A small serine, set in a helix of the target, lay at the centre of this binding site, with a tyrosine further along the helix and a glutamate on a neighbouring loop. The target was a bacterial ParB/Sulfiredoxin domain-containing protein, possibly just one domain of it, and the binder was a 112-residue nanobody. Every structure and binding effect described here was computed, and none was measured.

Target sequence: MKPPLRRIHSDQTLEAGSNGVALEYWRKQPTDDIVNSLQPGQPEPLTVTSDGRILNGNTRIKVLEERGFDVNSLPREVLP

Starting nanobody: EVQLVESGGGLVQAGGSLRLSCVASGITISTIWVAWYRQPPGNERDWVATIYRDRTFYADSVKGRFTVSRDNAKNTLYLQMNSLEPEDTATYYCWDDAFDIWGQGTLVTVSS

Predicted structure:
Amino acid sequence: MKPPLRRIHSDQTLEAGSNGVALEYWRKQPTDDIVNSLQPGQPEPLTVTSDGRILNGNTRIKVLEERGFDVNSLPREVLP
Amino acid sequence: EVQLVESGGGLVQAGGSLRLSCVASGITISTIWVAWYRQPPGNERDWVATIYRDRTFYADSVKGRFTVSRDNAKNTLYLQMNSLEPEDTATYYCWDDAFDIWGQGTLVTVSS
């Protein structure tokens, strides 16, 4: 059983600076492309702690949640 | 260990140009989000420019004057700064999204 994903960055943090441009970039991408970018083996895979905190993928997960995608179904790389 | 090391800062006259470098080790920067930020004296860090694969993004204040680029063979990020103004005076940092790592910074002073 995988714990629910938990963003570690506030909406304010994700909407500013370099994170903000990344957020707008992903908002323009098809859902399938975002999902593919998060897969294990990709350069920036969905990376989490054992309790579900998102270390890499916060902006992409935010976009997928905005679209109603079931983000908890996604494969994860879990850091020790 | 992931490290980012900036260089190329110095004193330059207004209207001049300078190229900053950021050498990355322990991470391959060609396929991730990497950026330049700057911290003017006594102020917060401000975003400057971002590169992701073949795409570049700029803060309005530097658009048209600064160019971010990358040399993948050297795993090095660059910032070409032209038409420098005293307001560009700051410590410049490179940053990577994947590990949230900052370099130690390189100081740019633009004199009038």

Residues were numbered sequentially along each chain, not by an antibody scheme. At the start, the binder's Tyr37, Trp47, Thr50 and Trp95 surrounded that serine, the target's Ser18. The binder's Trp33, Tyr52 and Arg55 lay against target Tyr25, and its Phe57 against target Val21. Each variant was built on the best design so far, called the working design, and compared with it.

The first variant, A35V in CDR1 with Y52F in CDR2, was predicted to disfavor binding strongly. The binder's Ala35 had only grazed target Ser18, and its Tyr52 had rested on target Tyr25. No reliable complex emerged, so there were no new contacts to inspect. Valine might have crowded the serine, or the tyrosine's hydroxyl might have mattered.

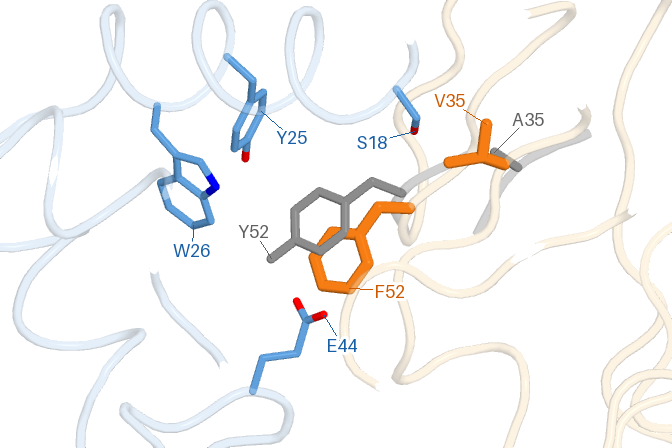
A35V and Y52F laid onto the earlier pose near target Ser18 and Tyr25, with old side chains gray, new ones orange and target residues blue. Here and below, any dashes link polar atoms that lie close in one sampled model; the text counts only contacts that most of the models share.

Swapping in Y52N and F57R, both in CDR2, was expected to leave a much weaker binder. The two rings had covered target Tyr25 and Val21, and the variant could not be placed with confidence. A short amide and a charged chain were probably poor substitutes against these largely nonpolar side chains.

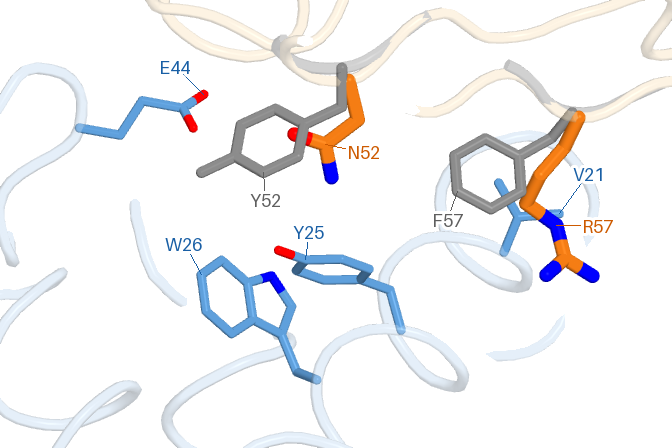
Y52N and F57R laid onto the earlier pose, with target Val21 and Tyr25.

With T50I, Y52R and F57S, the prediction placed the next variant far below the working design. The binder's Thr50 had hydrogen-bonded to target Ser18 and touched Val21, and isoleucine could not supply that bond. The rings facing target Tyr25 and Val21 were removed too. No dependable binding mode remained, and the blame could not be divided.

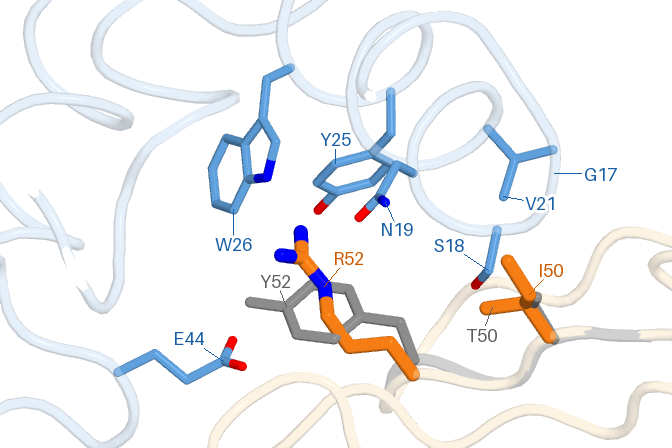
T50I and Y52R laid onto the earlier pose, with target Ser18, Val21 and Tyr25.

For A35Y with D97L in CDR3, the computed verdict was severely detrimental. The binder's Asp97 had sat near the like charge of target Glu44, so a neutral residue might have offered relief, yet the model found no convincing complex. Both enlargements of Ala35 had now fared badly, hinting at little room beside target Ser18, though neither came alone.

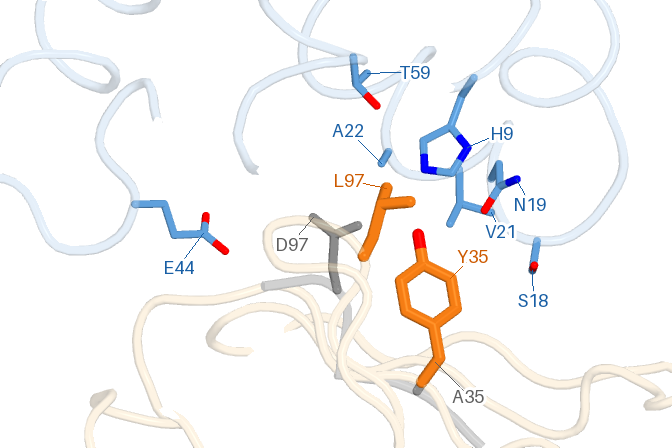
A35Y and D97L, with target Ser18, Asn19 and Glu44.

Introduced together, I32L in CDR1 and Y52F were a predicted setback. Leu32 touched target Glu44 as isoleucine had, while Phe52 kept Tyr25 and reached Glu44. The binder's Arg53 gained a salt bridge to Glu44, Trp95 and Ala98 met target Asn19 and Asn56, and the Asp97 repulsion disappeared. These apparent gains did not explain the decline. Since Y52F allowed a complex here, A35V became the likelier culprit in the first variant.

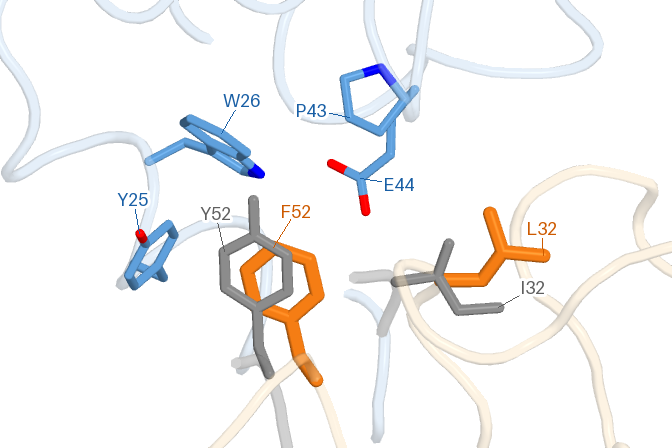
I32L and Y52F, with target Tyr25, Pro43 and Glu44.

The CDR2 pair Y52K and R53F was modelled as heavily disfavoring binding. The binder's Arg53 had hardly reached target Pro43, whereas Tyr52 had lain against target Tyr25. The variant's position on the target was uncertain, as in each earlier variant without a ring at position 52, which suggested that flexible lysine could not replace a flat aromatic surface.

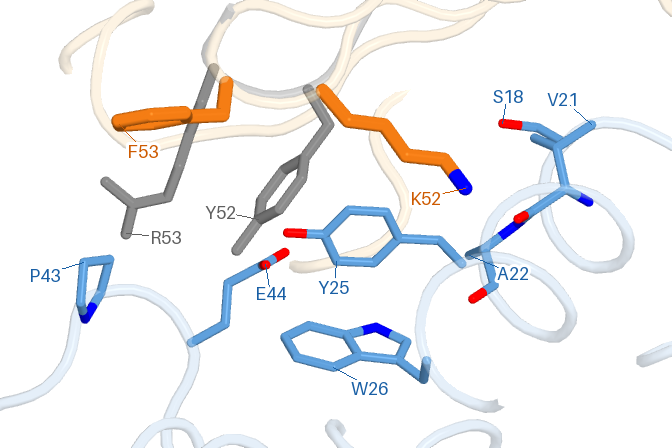
Y52K and R53F laid onto the earlier pose, with target Tyr25, Pro43 and Glu44.

Putting in W33F, A98S and D100S was expected to weaken binding. In CDR1, Phe33 kept the tryptophan's contacts with target Ala22 and Tyr25 and added Val21. In CDR3, previously marginal positions gained hydrogen bonds, Ser98 to target Glu44 and Ser100 to target His9, and the Asp97 repulsion eased. The contacts gave no clear reason for the loss, though the smaller ring might have covered the helix less fully.

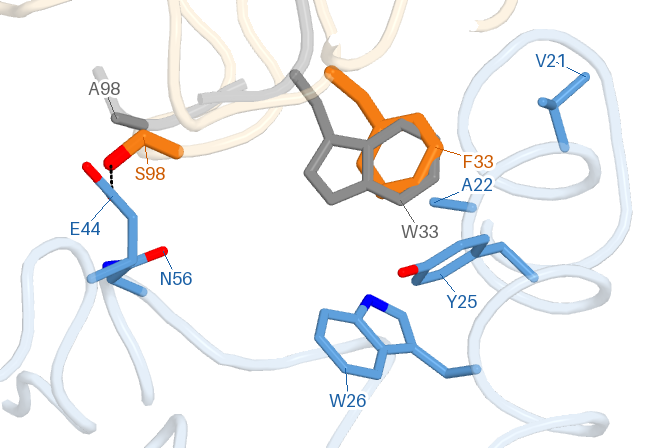
W33F and A98S, with target Ala22, Tyr25 and Glu44.

The calculation put I32T with F57Y above the working design. Thr32 still touched target Glu44, and Tyr57 still covered Val21. Nearby, the binder's Thr31 now touched and hydrogen-bonded to Glu44, Thr50 settled against target Ser18, and Asp97 no longer crowded Glu44. A smaller, polar residue plausibly suited the glutamate better than isoleucine, but neither change was tested alone. Both entered the working design.

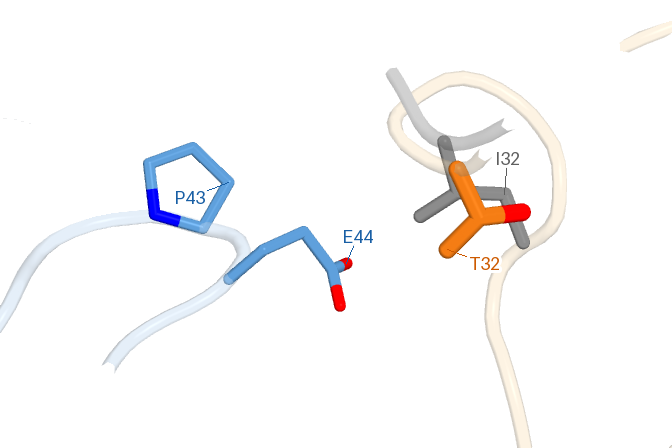
I32T, with target Pro43 and Glu44.

D100Y on its own was judged detrimental to predicted binding. The binder's Asp100 had by now come to rest on target His9. Tyrosine kept that contact and also touched and hydrogen-bonded to target Asn19, but Thr50 lost its close fit against Ser18. The gain at the edge might have cost something at the centre, and the change was set aside.

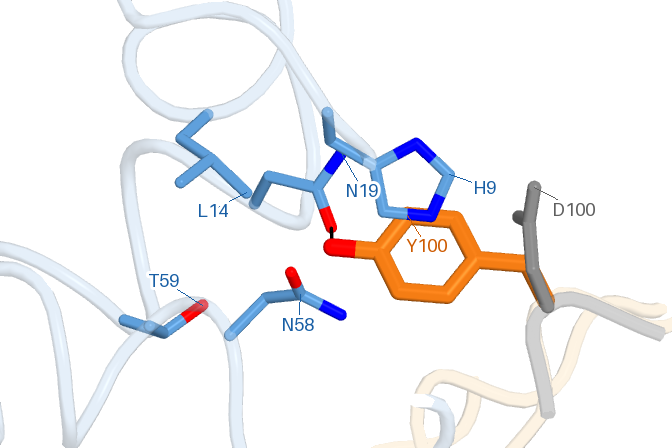
D100Y, with target His9 and Asn19.

Brought in together, T31R, T32K and F99L were a computed step backward. Arg31 kept target Pro43 but lost the threonine's hold on Glu44. Lys32 touched Glu44 and bonded to the Pro43 backbone, and the binder's Trp33 backbone bonded to Glu44, but neither new positive charge formed a salt bridge.

In CDR3, Phe99 had lain against target Thr47, Leu55 and Leu79, with a backbone hydrogen bond to Leu55, whereas Leu99 made no lasting contact. The binder's Thr50, Trp95 and Asp100 also lost packing against target Ser18, Asn19 and His9, respectively. Losing the ring from a mostly nonpolar patch was a plausible cause, though not an isolated one.

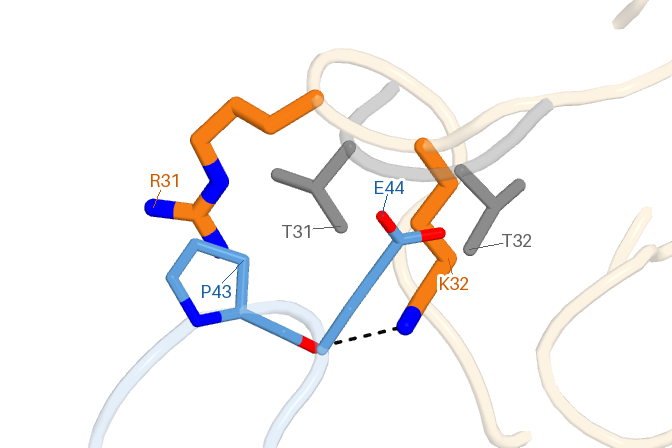
T31R and T32K, with target Pro43 and Glu44.

Within CDR3, D97Q, A98S and D100Y together were predicted to favor binding. Asp97 and Ala98 had only brushed the target, but Gln97 hydrogen-bonded to target Thr59 and Ser98 to Glu44. Tyr100 again touched His9 and bonded to Asn19. The binder's Thr31 and Thr32 lost packing against Glu44, and Phe99 lost Leu79. Because D100Y alone had fared worse, the benefit probably depended on one or both of its neutral, polar companions. All three were carried forward.

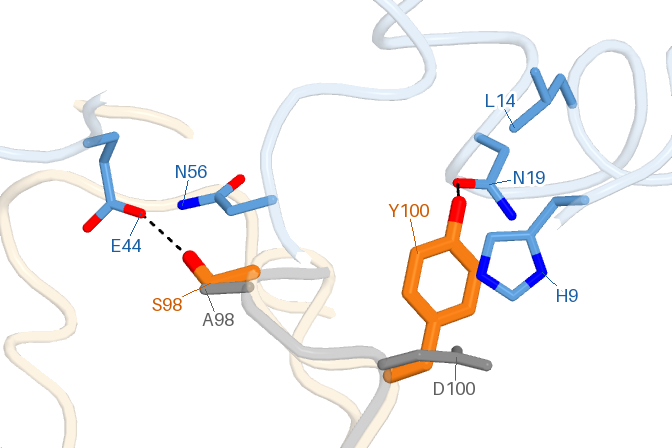
A98S and D100Y, with target His9, Asn19 and Glu44.

Exchanging two CDR2 residues, T50Q and R53S, was expected to give a far weaker binder. The binder's Arg53 had been peripheral, near target Pro43, but Thr50 had bonded directly to Ser18. No trustworthy complex was found. Glutamine could also form hydrogen bonds, but was perhaps too long for this enclosed spot.

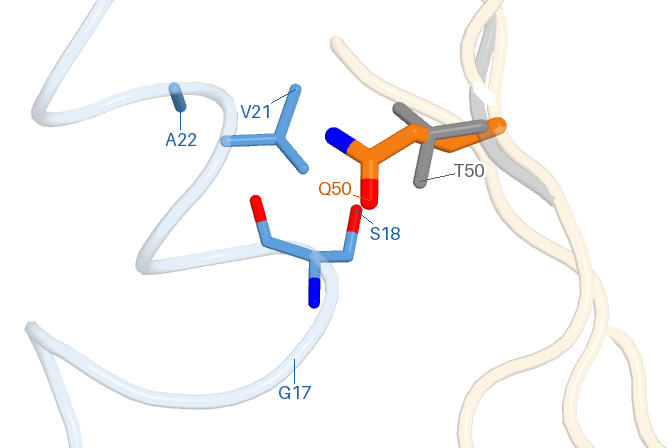
T50Q laid onto the earlier pose, with target Ser18 and Val21.

Modelling placed the single change Q97L below the working design. The binder's Gln97 had hydrogen-bonded to target Thr59, while leucine merely leaned on Asn19. With side chains of similar size, the comparison suggested that this polar part of the target preferred a hydrogen-bonding partner. Glutamine stayed.

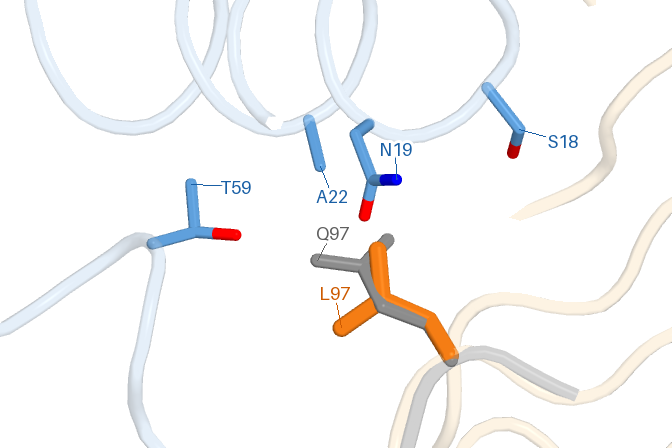
Q97L, with target Asn19 and Thr59.

For T50S, Y52R and R55F in CDR2, the predicted effect was sharply detrimental. The binder's Thr50 had bonded to target Ser18, and Tyr52 and Arg55 had both lain against Tyr25. The variant had no well-defined placement. Serine retained a hydroxyl, so suspicion fell more on the other two changes, and a ring at position 55 did not rescue a design lacking one at 52.

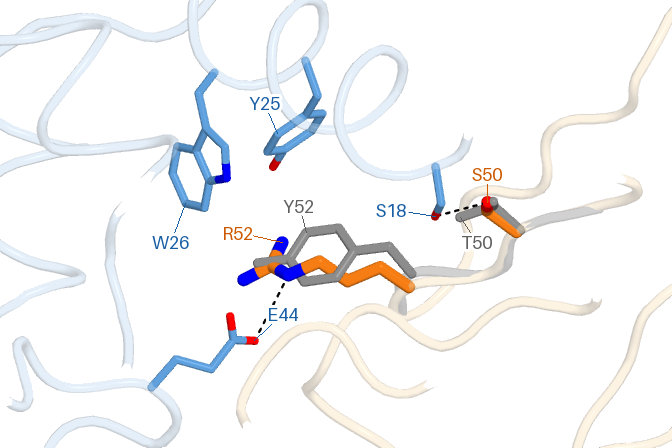
T50S and Y52R, with target Ser18 and Tyr25.

Introduced alone into CDR2, T56I was a predicted improvement. Neither threonine nor isoleucine made steady contact with the target. Elsewhere, the binder's Gln97 traded its bond to target Thr59 for bonds to Ser18 and Asn19, also resting against Asn19, and Thr31 lost its bond to Glu44. The effect was presumably indirect, and the contacts did not reveal how it arose. Ile56 joined the working design.

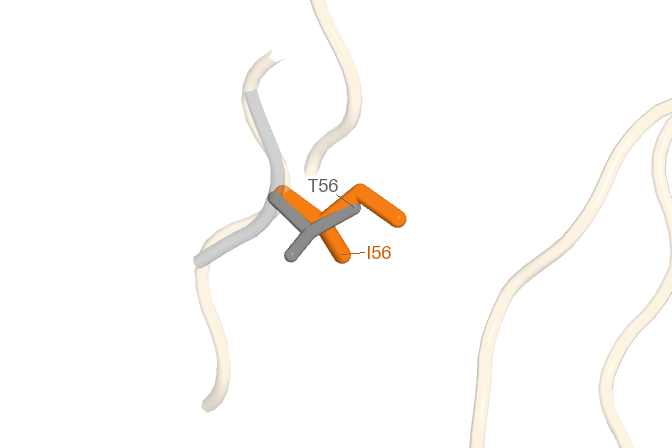
T56I, with no target residue close enough to be drawn.

The change Y57R in CDR2 was predicted to disfavor binding greatly. The binder's Tyr57 had covered target Val21, and with arginine no credible complex was obtained. This single change supported what the earlier variants with arginine or serine here had hinted: the valine appeared to need a broad, largely nonpolar partner.

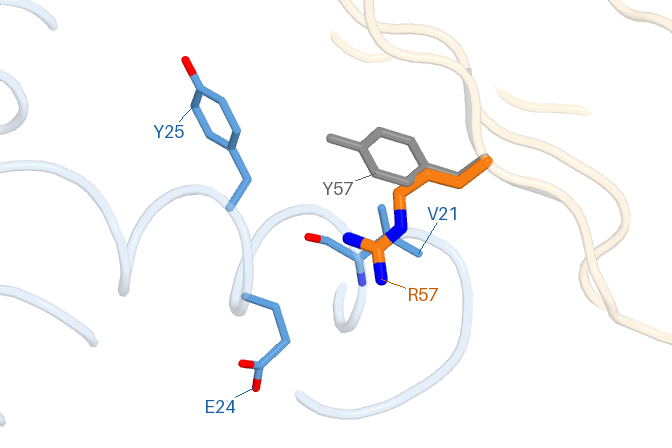
Y57R laid onto the earlier pose, with target Val21, Glu24 and Tyr25.

The best design overall carried I32T, T56I, F57Y, D97Q, A98S and D100Y. It was predicted to bind far better than the starting nanobody, and its interface was modelled with confidence.

Final nanobody: EVQLVESGGGLVQAGGSLRLSCVASGITISTTWVAWYRQPPGNERDWVATIYRDRIYYADSVKGRFTVSRDNAKNTLYLQMNSLEPEDTATYYCWDQSFYIWGQGTLVTVSS

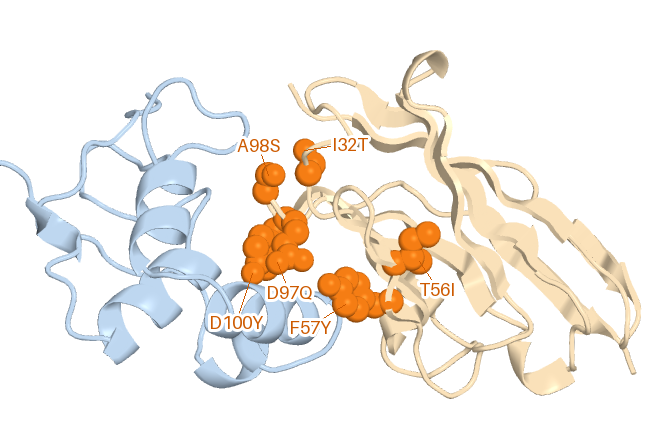
The whole final complex, with the target pale blue, the binder pale orange and the side chains that differ from the start as orange spheres.

Taken together, the predictions favored aromatic cover for the target's helix: binder Trp33 and Tyr52, helped by Arg55, against Tyr25, and a ring at position 57 against Val21. Around target Ser18 they favored the original enclosure of Tyr37, Trp47, Thr50 and Trp95, with a small Ala35. The target's polar residues were best met by neutral hydrogen-bonding side chains: Thr32 and Ser98 for Glu44, Gln97 for Ser18 and Asn19, and Tyr100 for His9 and Asn19, the last only alongside its CDR3 companions. The binder's Phe99 covered target Leu55 and Asn56, and Ile56 helped without touching the target.

The clearest changes to avoid, each tested alone, were arginine at binder position 57 and leucine in place of Gln97. On evidence from combined changes, the predictions also discouraged removing the rings at 52 and 99, enlarging Ala35, replacing Thr50 and putting long positive side chains at 31 and 32. Extra contacts alone did not ensure better predicted binding.